The target is a VOC domain-containing protein, or possibly one domain of it, with this sequence: MKKVTGIGGIFFKCKNPIEIKNWYKTHLGFDTDAYGTNFEWRQADHPEQKGFSQWSPATEQSEIFKDSKRDFIINYRVENLEKLVDQLAKEGVEILDEIAAFEYGKFVHILDMEGNKVELWEANDLEYDKIVEGRTK

The site of interest combines strand residues (Phe11, Gln54, Ala101, Phe102, Phe107, Glu119, Trp121), helix residues (Glu63, Ile64, Tyr128, Ile131) and loop residues (Tyr35, Glu103, Tyr104).

The binder is a nanobody, whose starting sequence is: QVQLVETGGGLVQAGGSLRLSCATSGFTISNYYMGWYRQAPGKERELVASIRSLGKTDYADSVKGRFTISRDNAKNTISLEMNSLKPDDTAVYYCNIRGSSFIPFENWGQGTQVTVSS

Here is the predicted structure of the unmutated complex.
């Protein structure tokens, strides 16, 4: 079973997410929306298929940082989230919540061996493409 | 702008029924988890019922079999059918919406009062 297939996003703490998004738009050409931007790319084995990696500045009060002591969270794309979570549970990995399933994918949060909070995303890129607004490509 | 507006509250006798509705605007509700919470005076706000983006429902034990949550994606509404109402169901009922980390929106309605008289 293939587990992780790529980076699905990075979330990082900011005092003023609106201002930092504007800084990146102005100076680095990001195409931002309310949440940050998505880096749009093409999958190596299927270049007709889009992939997305979210870049998201957020305040420290944001839910993603709950149970995290880090200033960032890395999201990893996975192939089959239910199967992976079942296996991780048997291996004794701390799983922080239940799988949250949306039309654009499934999400869960775990802790690694140093207590870093990690997000896992089984992507539905076709459905996610329909709702992404800010794209940097 | 995202807005949630609850309607359908009121005064009802024990054993009666009410239907709460939450109208939403400014987003596609099928991309979110939605729920009904309630708060009685002097108590913490508690989950009553939820409906996930893909339609799975969950209920508090105190309302199972009596309450039904439903969603109409075409009308951007969720509803709570409340049957066999008891005085203990008296509370302000709030509609809530929350997204994923990628869409980290959370919002609450202003609430609608439900009062069940004995």
């Amino acid at each position: 079973m293939k587990k992780v297939t790529g980076i699905g996003g990075i979330f990082f703490k900011c005092k003023n997410p609106i201002e930092i998004k504007n800084w990146y738009k102005t100076h680095l050409g990001f195409d931002t929306d309310a949440y940050g931007t998505n880096f749009e790319w093409r999958q190596a084995d299927h270049p007709e298929q889009k992939g997305f990696s979210q870049w998201s500045p957020a305040t420290e009060q944001s839910e993603i940082f709950k149970d995290s002591k880090r200033d960032f969270i890395i999201n990893y794309r996975v192939e089959n989230l239910e199967k992976l979570v079942d296996q991780l549970a048997k291996e004794g990995v701390e799983i922080l919540d239940e799988i949250a399933a949306f039309e654009y994918g499934k999400f869960v949060h775990i802790l690694d061996m140093e207590g870093n909070k990690v997000e896992l995303w089984e992507a539905n890129d076709l459905e996610y493409d329909k709702i992404v607004e800010g794209r940097t490509k | 702008q995202v807005q949630l507006v609850e309607t359908g509250g009121g005064l009802v006798q024990a054993g009666g029924s009410l239907r709460l509705s939450c109208a939403t605007s400014g987003f596609t509700i099928s991309n979110y988890y939605m729920g009904w919470y309630r708060q009685a005076p002097g108590k913490e706000r508690e989950l009553v019922a939820s409906i996930r983006s893909l339609g799975k429902t969950d209920y508090a034990d105190s309302v199972k079999g009596r309450f039904t949550i439903s969603r109409d994606n075409a009308k951007n509404t969720i509803s709570l059918e409340m049957n066999s109402l008891k005085p203990d169901d008296t509370a302000v009922y709030y509609c809530n919406i929350r997204g994923s980390s990628f869409i980290p929106f959370e919002n609450w309605g202003q609430g609608t009062q439900v009062t069940v008289s004995s």

Numbering runs sequentially along each chain, not by an antibody scheme. All structures are computed rather than measured, and every binding outcome is a prediction based on a modeled interface. Each step makes swaps in the parent sequence, the best design so far, within the binding loops CDR1, CDR2 and CDR3.

## Step 1: Swaps in CDR1 and CDR2

The predicted effect of N31H, Y33A, R52K and L54I on binding, judged against the parent sequence, is a reduction. CDR1 gains a histidine and loses a tyrosine ring, while the CDR2 swaps conserve charge and hydrophobicity. Neither the starting nanobody nor this variant can be placed reliably on the target, so contacts cannot explain the result. The swaps are dropped.

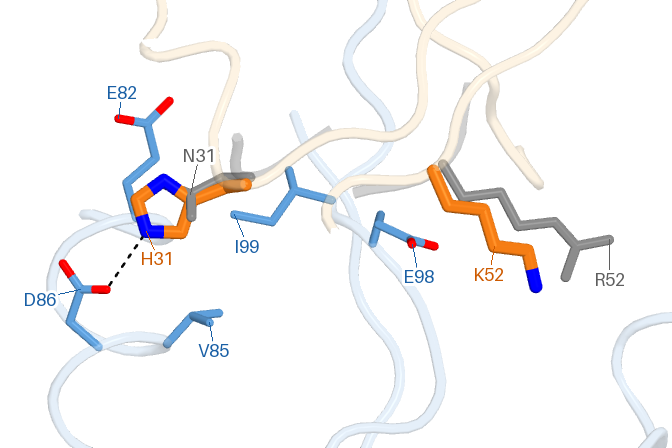
N31H and R52K near target Glu82, Asp86 and Glu98, with the old binder laid onto the new pose, old side chains in gray, new ones in orange and target residues in blue. Throughout, dashed lines are the polar contacts of just the one model drawn; a bond that most other predictions lack is treated as absent in the text.

## Step 2: An aspartate in CDR2

With S53D, L54M and G99A, the binder is expected to bind less tightly. CDR2 acquires a negative charge and a flexible methionine, and CDR3 loses the backbone freedom of a glycine. The binding geometry remains uncertain, and the parent sequence stands.

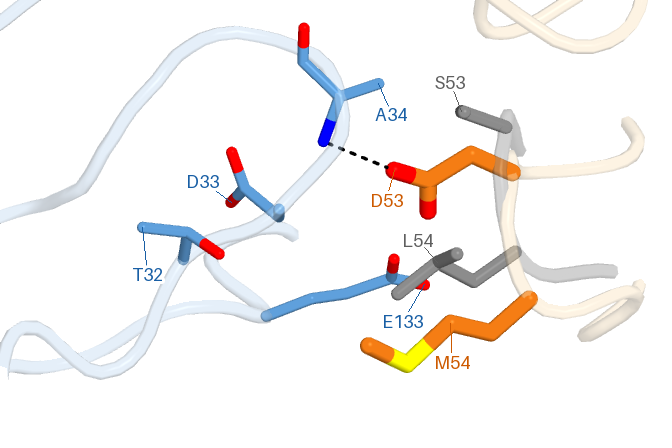
S53D and L54M near target Thr32, Asp33 and Glu133, with the old binder laid onto the new pose.

## Step 3: Bulk in CDR3

The G99T, S100V and P104W variant is predicted to leave this binder less able to bind the target. Two beta-branched residues and a large indole could reshape CDR3, although no dependable structure supports that inference. None is kept.

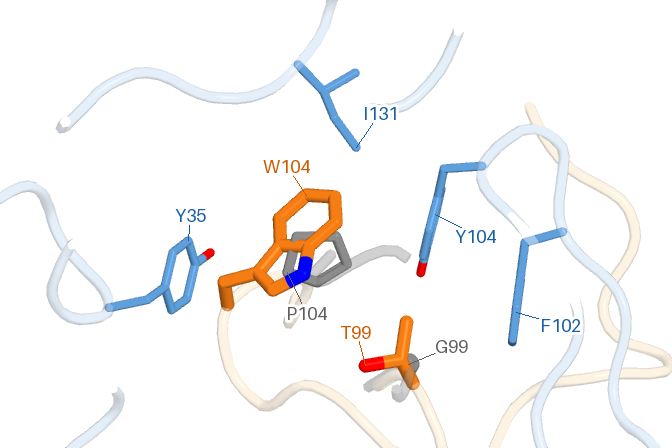
P104W and G99T near target Tyr35, Phe102, Tyr104 and Ile131, with the old binder laid onto the new pose.

## Step 4: All three loops

For Y33G, S53Q, S101V and P104R, the model indicates impaired binding. CDR1 loses a ring, CDR2 gains a longer polar side chain, and CDR3 exchanges a hydroxyl and a proline for a hydrophobic group and a positive charge. The complex stays unresolved, and the set is discarded.

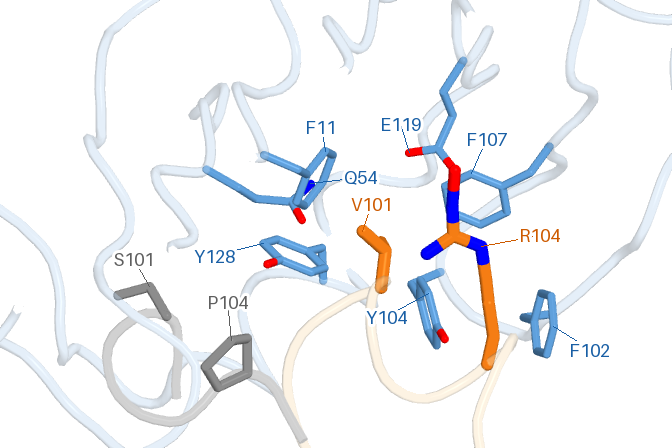
S101V and P104R near target Phe11, Phe107 and Glu119, with the old binder laid onto the new pose.

## Step 5: Methionine and valine

The computed effect of S53M in CDR2 and P104V in CDR3 is a reduction in binding. Hydrophobic side chains generally help only when they fit a complementary surface, and no reliable fit emerges here. The parent sequence is unchanged.

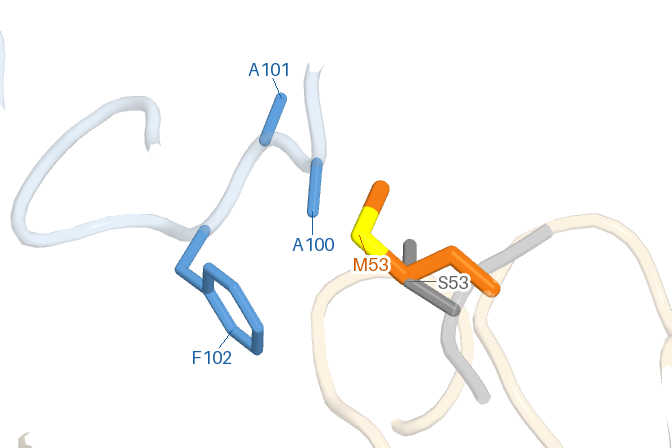
S53M near target Ala100, Ala101 and Phe102, with the old binder laid onto the new pose.

## Step 6: The middle of CDR3

With F102L and I103R, the binder is expected to bind about as tightly as before. An aromatic ring becomes a smaller aliphatic group, and its neighbor becomes positively charged. The swaps may each be neutral or may cancel; without a settled geometry, contacts offer no answer. Neither is adopted at this step.

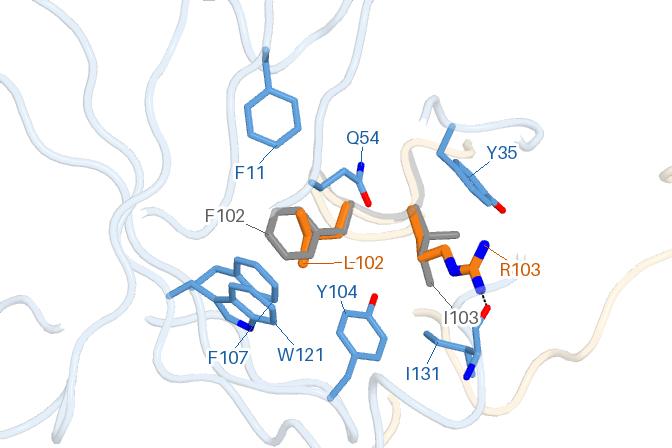
F102L and I103R with target Phe11, Tyr35, Phe107 and Trp121.

## Step 7: Glutamates in CDR2 and CDR3

The S53E, G99T and S101E variant is predicted to be less able to bind the target. Alongside the threonine, it brings two negative charges to a target with many acidic residues. Repulsion is plausible but speculative, since the nanobody's position is undetermined. The parent sequence stays.

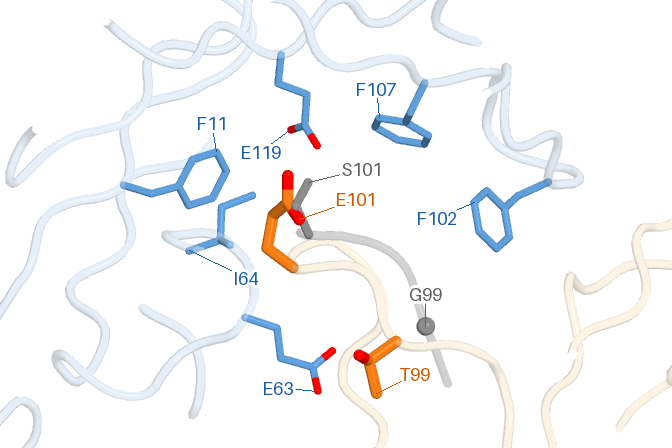
S101E and G99T with target Phe11, Glu63, Ile64 and Glu119.

## Step 8: A pair of tryptophans

For Y33W, L54A and G99W, the model indicates impaired binding. Large rings enter CDR1 and CDR3, while a CDR2 leucine shrinks to a methyl group. No trustworthy contacts account for the result, and the swaps are set aside.

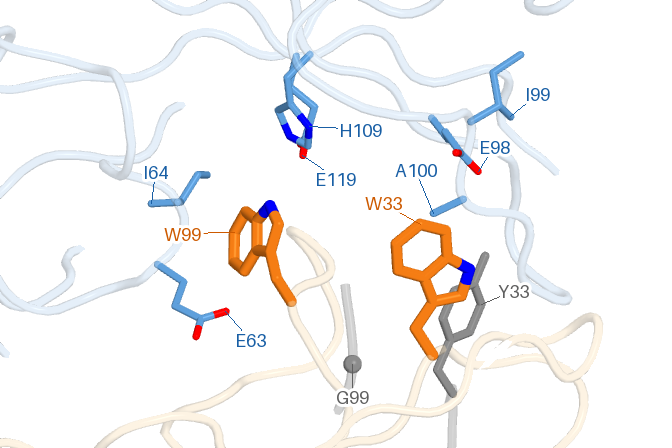
Y33W and G99W with target Glu63, Ile64, Ile99 and His109.

## Step 9: Rewriting CDR3

The predicted effect of S100D, S101P, F102M and P104A is a reduction in binding. The loop loses two hydroxyls and an aromatic ring, gains an acid, and has its proline relocated. Placement is again too uncertain to suggest a cause, and the starting design remains the parent sequence.

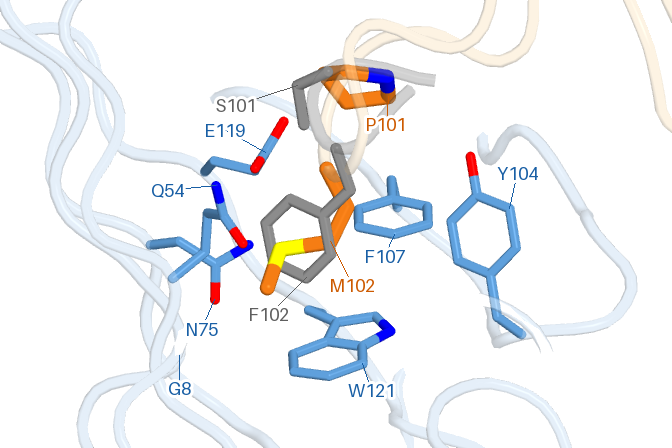
F102M and S101P with target Gln54, Phe107, Glu119 and Trp121.

## Step 10: Two leucines and smaller CDR2 residues

With N31L, R52N, S53G and F102L, the binder is expected to bind more tightly. Unlike its parent, the variant takes up a well-defined position. In CDR3, Leu102 nestles among target Phe11, Gln54, Phe107, Trp121 and Tyr128, and its backbone hydrogen-bonds to that glutamine. In CDR1, Leu31 rests against target Ile131. Both leucines thus find nonpolar partners.

In CDR2, Gly53 forms a backbone-to-backbone hydrogen bond with target Ala101, which binder Asn52 just grazes. Smaller side chains may let the two backbones approach. No single swap can take the credit, and F102L brings no predicted gain when paired with I103R in step 6. All four enter the parent sequence.

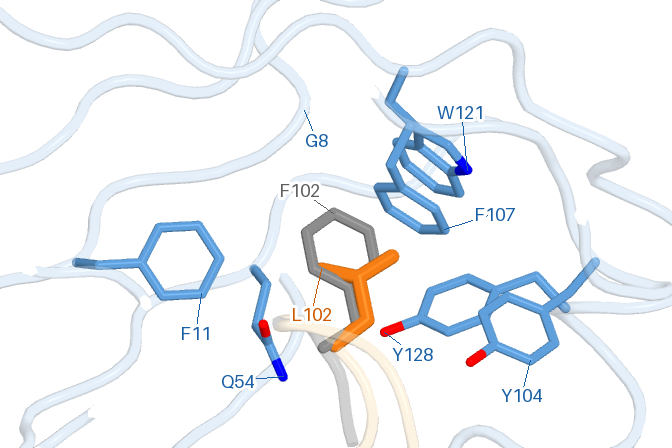
F102L with target Phe11, Gln54, Phe107, Trp121 and Tyr128.

## Step 11: Leucine and arginine in CDR1

The I29L and S30R variant is predicted to be better able to bind the target. Binder Ser30 only brushes target Glu103, whereas the longer, positively charged Arg30 forms a salt bridge with it. Binder position 29 makes no lasting contact before or after. The salt bridge is therefore the likelier cause, although the swaps are not tested apart. Both are carried forward.

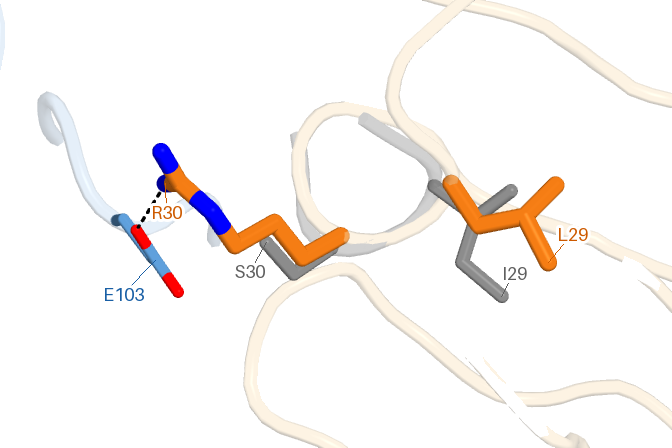
S30R and I29L with target Glu103.

## Step 12: A pair of tyrosines

For R30Y and P104Y, the model indicates severely impaired binding. In the parent sequence, Arg30 pairs with target Glu103 and Pro104 lies against target Tyr35; the variant no longer has a reliable placement. Tyrosine cannot supply the arginine's charge in CDR1 or the proline's backbone constraint in CDR3, and either loss might be responsible. Both swaps are rejected.

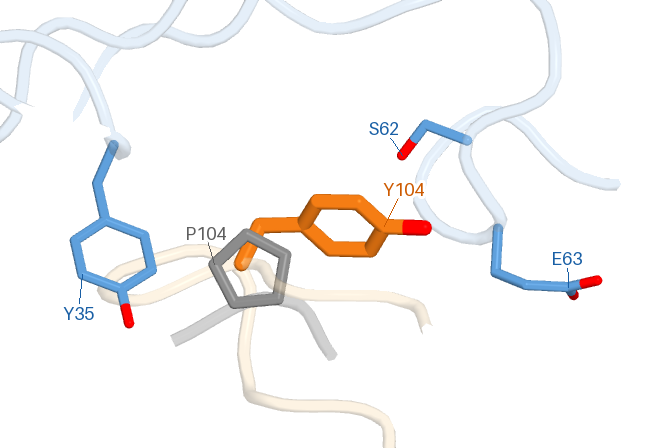
P104Y with target Tyr35, Ser62 and Glu63.

## Step 13: Smaller CDR1 residues and a lysine

The predicted effect of Y33A, M34G and I103K, judged against the parent sequence, is a large improvement in binding. Binder Tyr33 presses against target Ala100 and Phe102 and hydrogen-bonds to the backbone of target Ala101, while its replacement, Ala33, only skims target Phe102. Binder position 34 has no persistent contact in either form. In CDR3, Lys103 meets the same target residues as the isoleucine it replaces, Tyr35, Tyr104 and Ile131, presumably through its long hydrocarbon stem.

These contacts do not explain the gain. Removing bulk may let the loops settle more comfortably, or the lysine may suit an acidic target. Y33A also belongs to the discarded set of step 1, so it guarantees nothing by itself. All three swaps join the parent sequence.

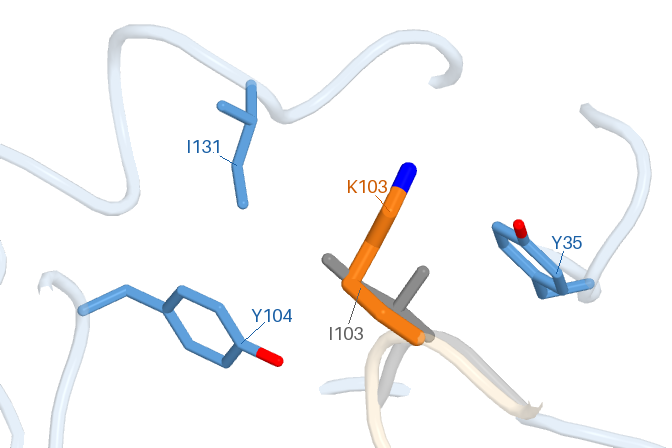
I103K with target Tyr35, Tyr104 and Ile131.

## Step 14: Valine and phenylalanine

With L31V and N52F, the binder is expected to bind far less tightly. Binder Leu31 reaches target Ile131, but the shorter valine makes only glancing contact with target Phe102 and Tyr104. Binder Asn52 by now rests on target Ala101, and the phenylalanine extends that contact to target Ala100. Elsewhere, binder Lys103 loses its contact with target Tyr104, which suggests that the interface shifts beyond the altered positions. The parent sequence is retained.

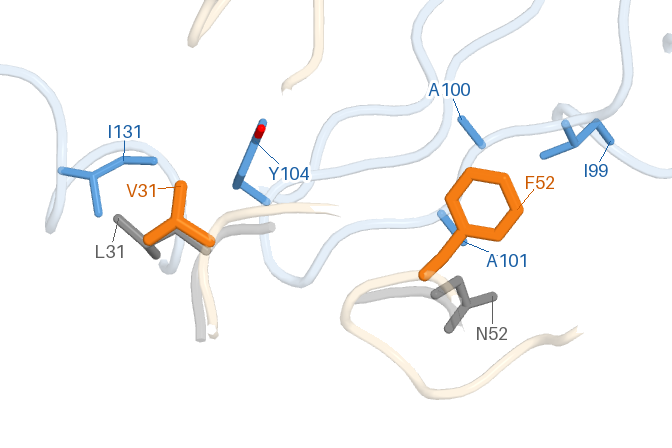
L31V and N52F with target Ala100, Ala101, Tyr104 and Ile131.

## Step 15: Exchanging aromatic and aliphatic groups

The Y32L and L54F variant is predicted to be far less able to bind the target. In the parent sequence, Tyr32 of CDR1 lightly touches target Phe102, and Leu54 of CDR2 fits against target Ala101, Phe102 and Glu103. The variant cannot be positioned with confidence. A rigid ring may fit poorly in the leucine's place, or the tyrosine may support the shape of CDR1. Neither swap is kept.

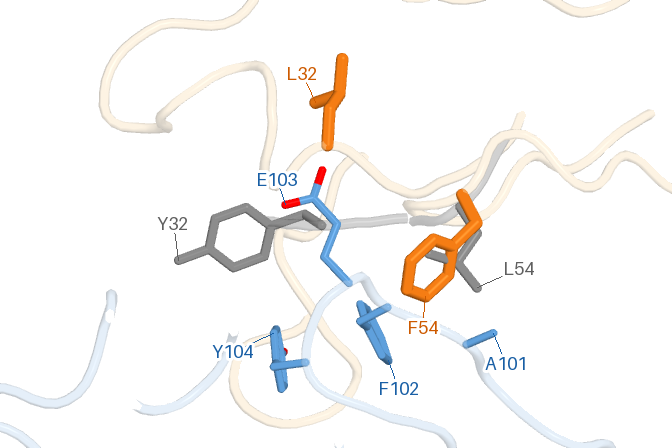
L54F and Y32L near target Ala101, Phe102, Glu103 and Tyr104, with the variant laid onto the earlier design's pose.

## Step 16: Swaps in CDR1 and CDR3

For Y32W, A33G, R98L and L102F, the model indicates greatly impaired binding. In the parent sequence, Tyr32, Ala33 and Arg98 each graze target Phe102, while Leu102 occupies the target's aromatic cluster. The variant has no well-defined binding geometry. Phenylalanine may suit that cluster less well than leucine, which is consistent with step 10, but the other swaps also change bulk, flexibility and charge. All are dropped.

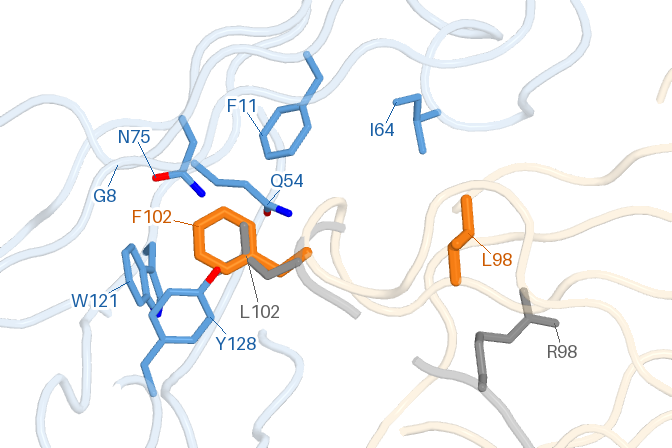
L102F and R98L with target Phe11, Gln54, Ile64, Trp121 and Tyr128.

## What the predictions favor

The best design is that of step 13, predicted to bind far better than the start through a confidently modeled interface. It carries I29L, S30R, N31L, Y33A, M34G, R52N, S53G, F102L and I103K.

Its sequence is: QVQLVETGGGLVQAGGSLRLSCATSGFTLRLYAGGWYRQAPGKERELVASINGLGKTDYADSVKGRFTISRDNAKNTISLEMNSLKPDDTAVYYCNIRGSSLKPFENWGQGTQVTVSS

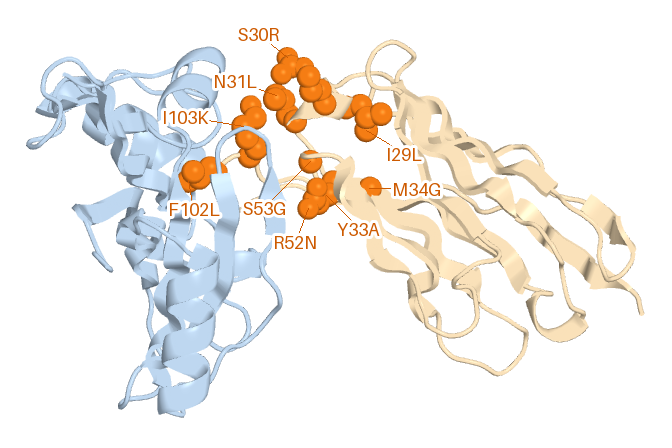
The whole final complex, with the target in pale blue, the binder in pale orange and side chains that differ from the start as orange spheres.

The predictions favor a CDR3 that sets a leucine at position 102 among target Phe11, Phe107, Trp121 and Tyr128. Small hydroxyl-bearing residues precede it: binder Ser100 hydrogen-bonds to target Tyr104, and binder Ser101 to target Glu119. After it, the binder's long Lys103 and compact Pro104 both lie against target Tyr35. Binder Glu106 sits near target Glu63, a possible repulsion that remains untested.

In CDR1, the favored pattern is a positive charge at 30 for target Glu103, a leucine at 31 to reach target Ile131, and small residues at 33 and 34. In CDR2, a modest Asn52, a backbone-bonding Gly53 and an aliphatic Leu54 gather around target Ala101.

The predictions disfavor sets of swaps that put aromatic rings at binder positions 30, 52, 54, 102 or 104, shorten its Leu31, or replace its Gly99. Because every swap is tested alongside others, these preferences are firmest for the combinations and only inferred for individual residues.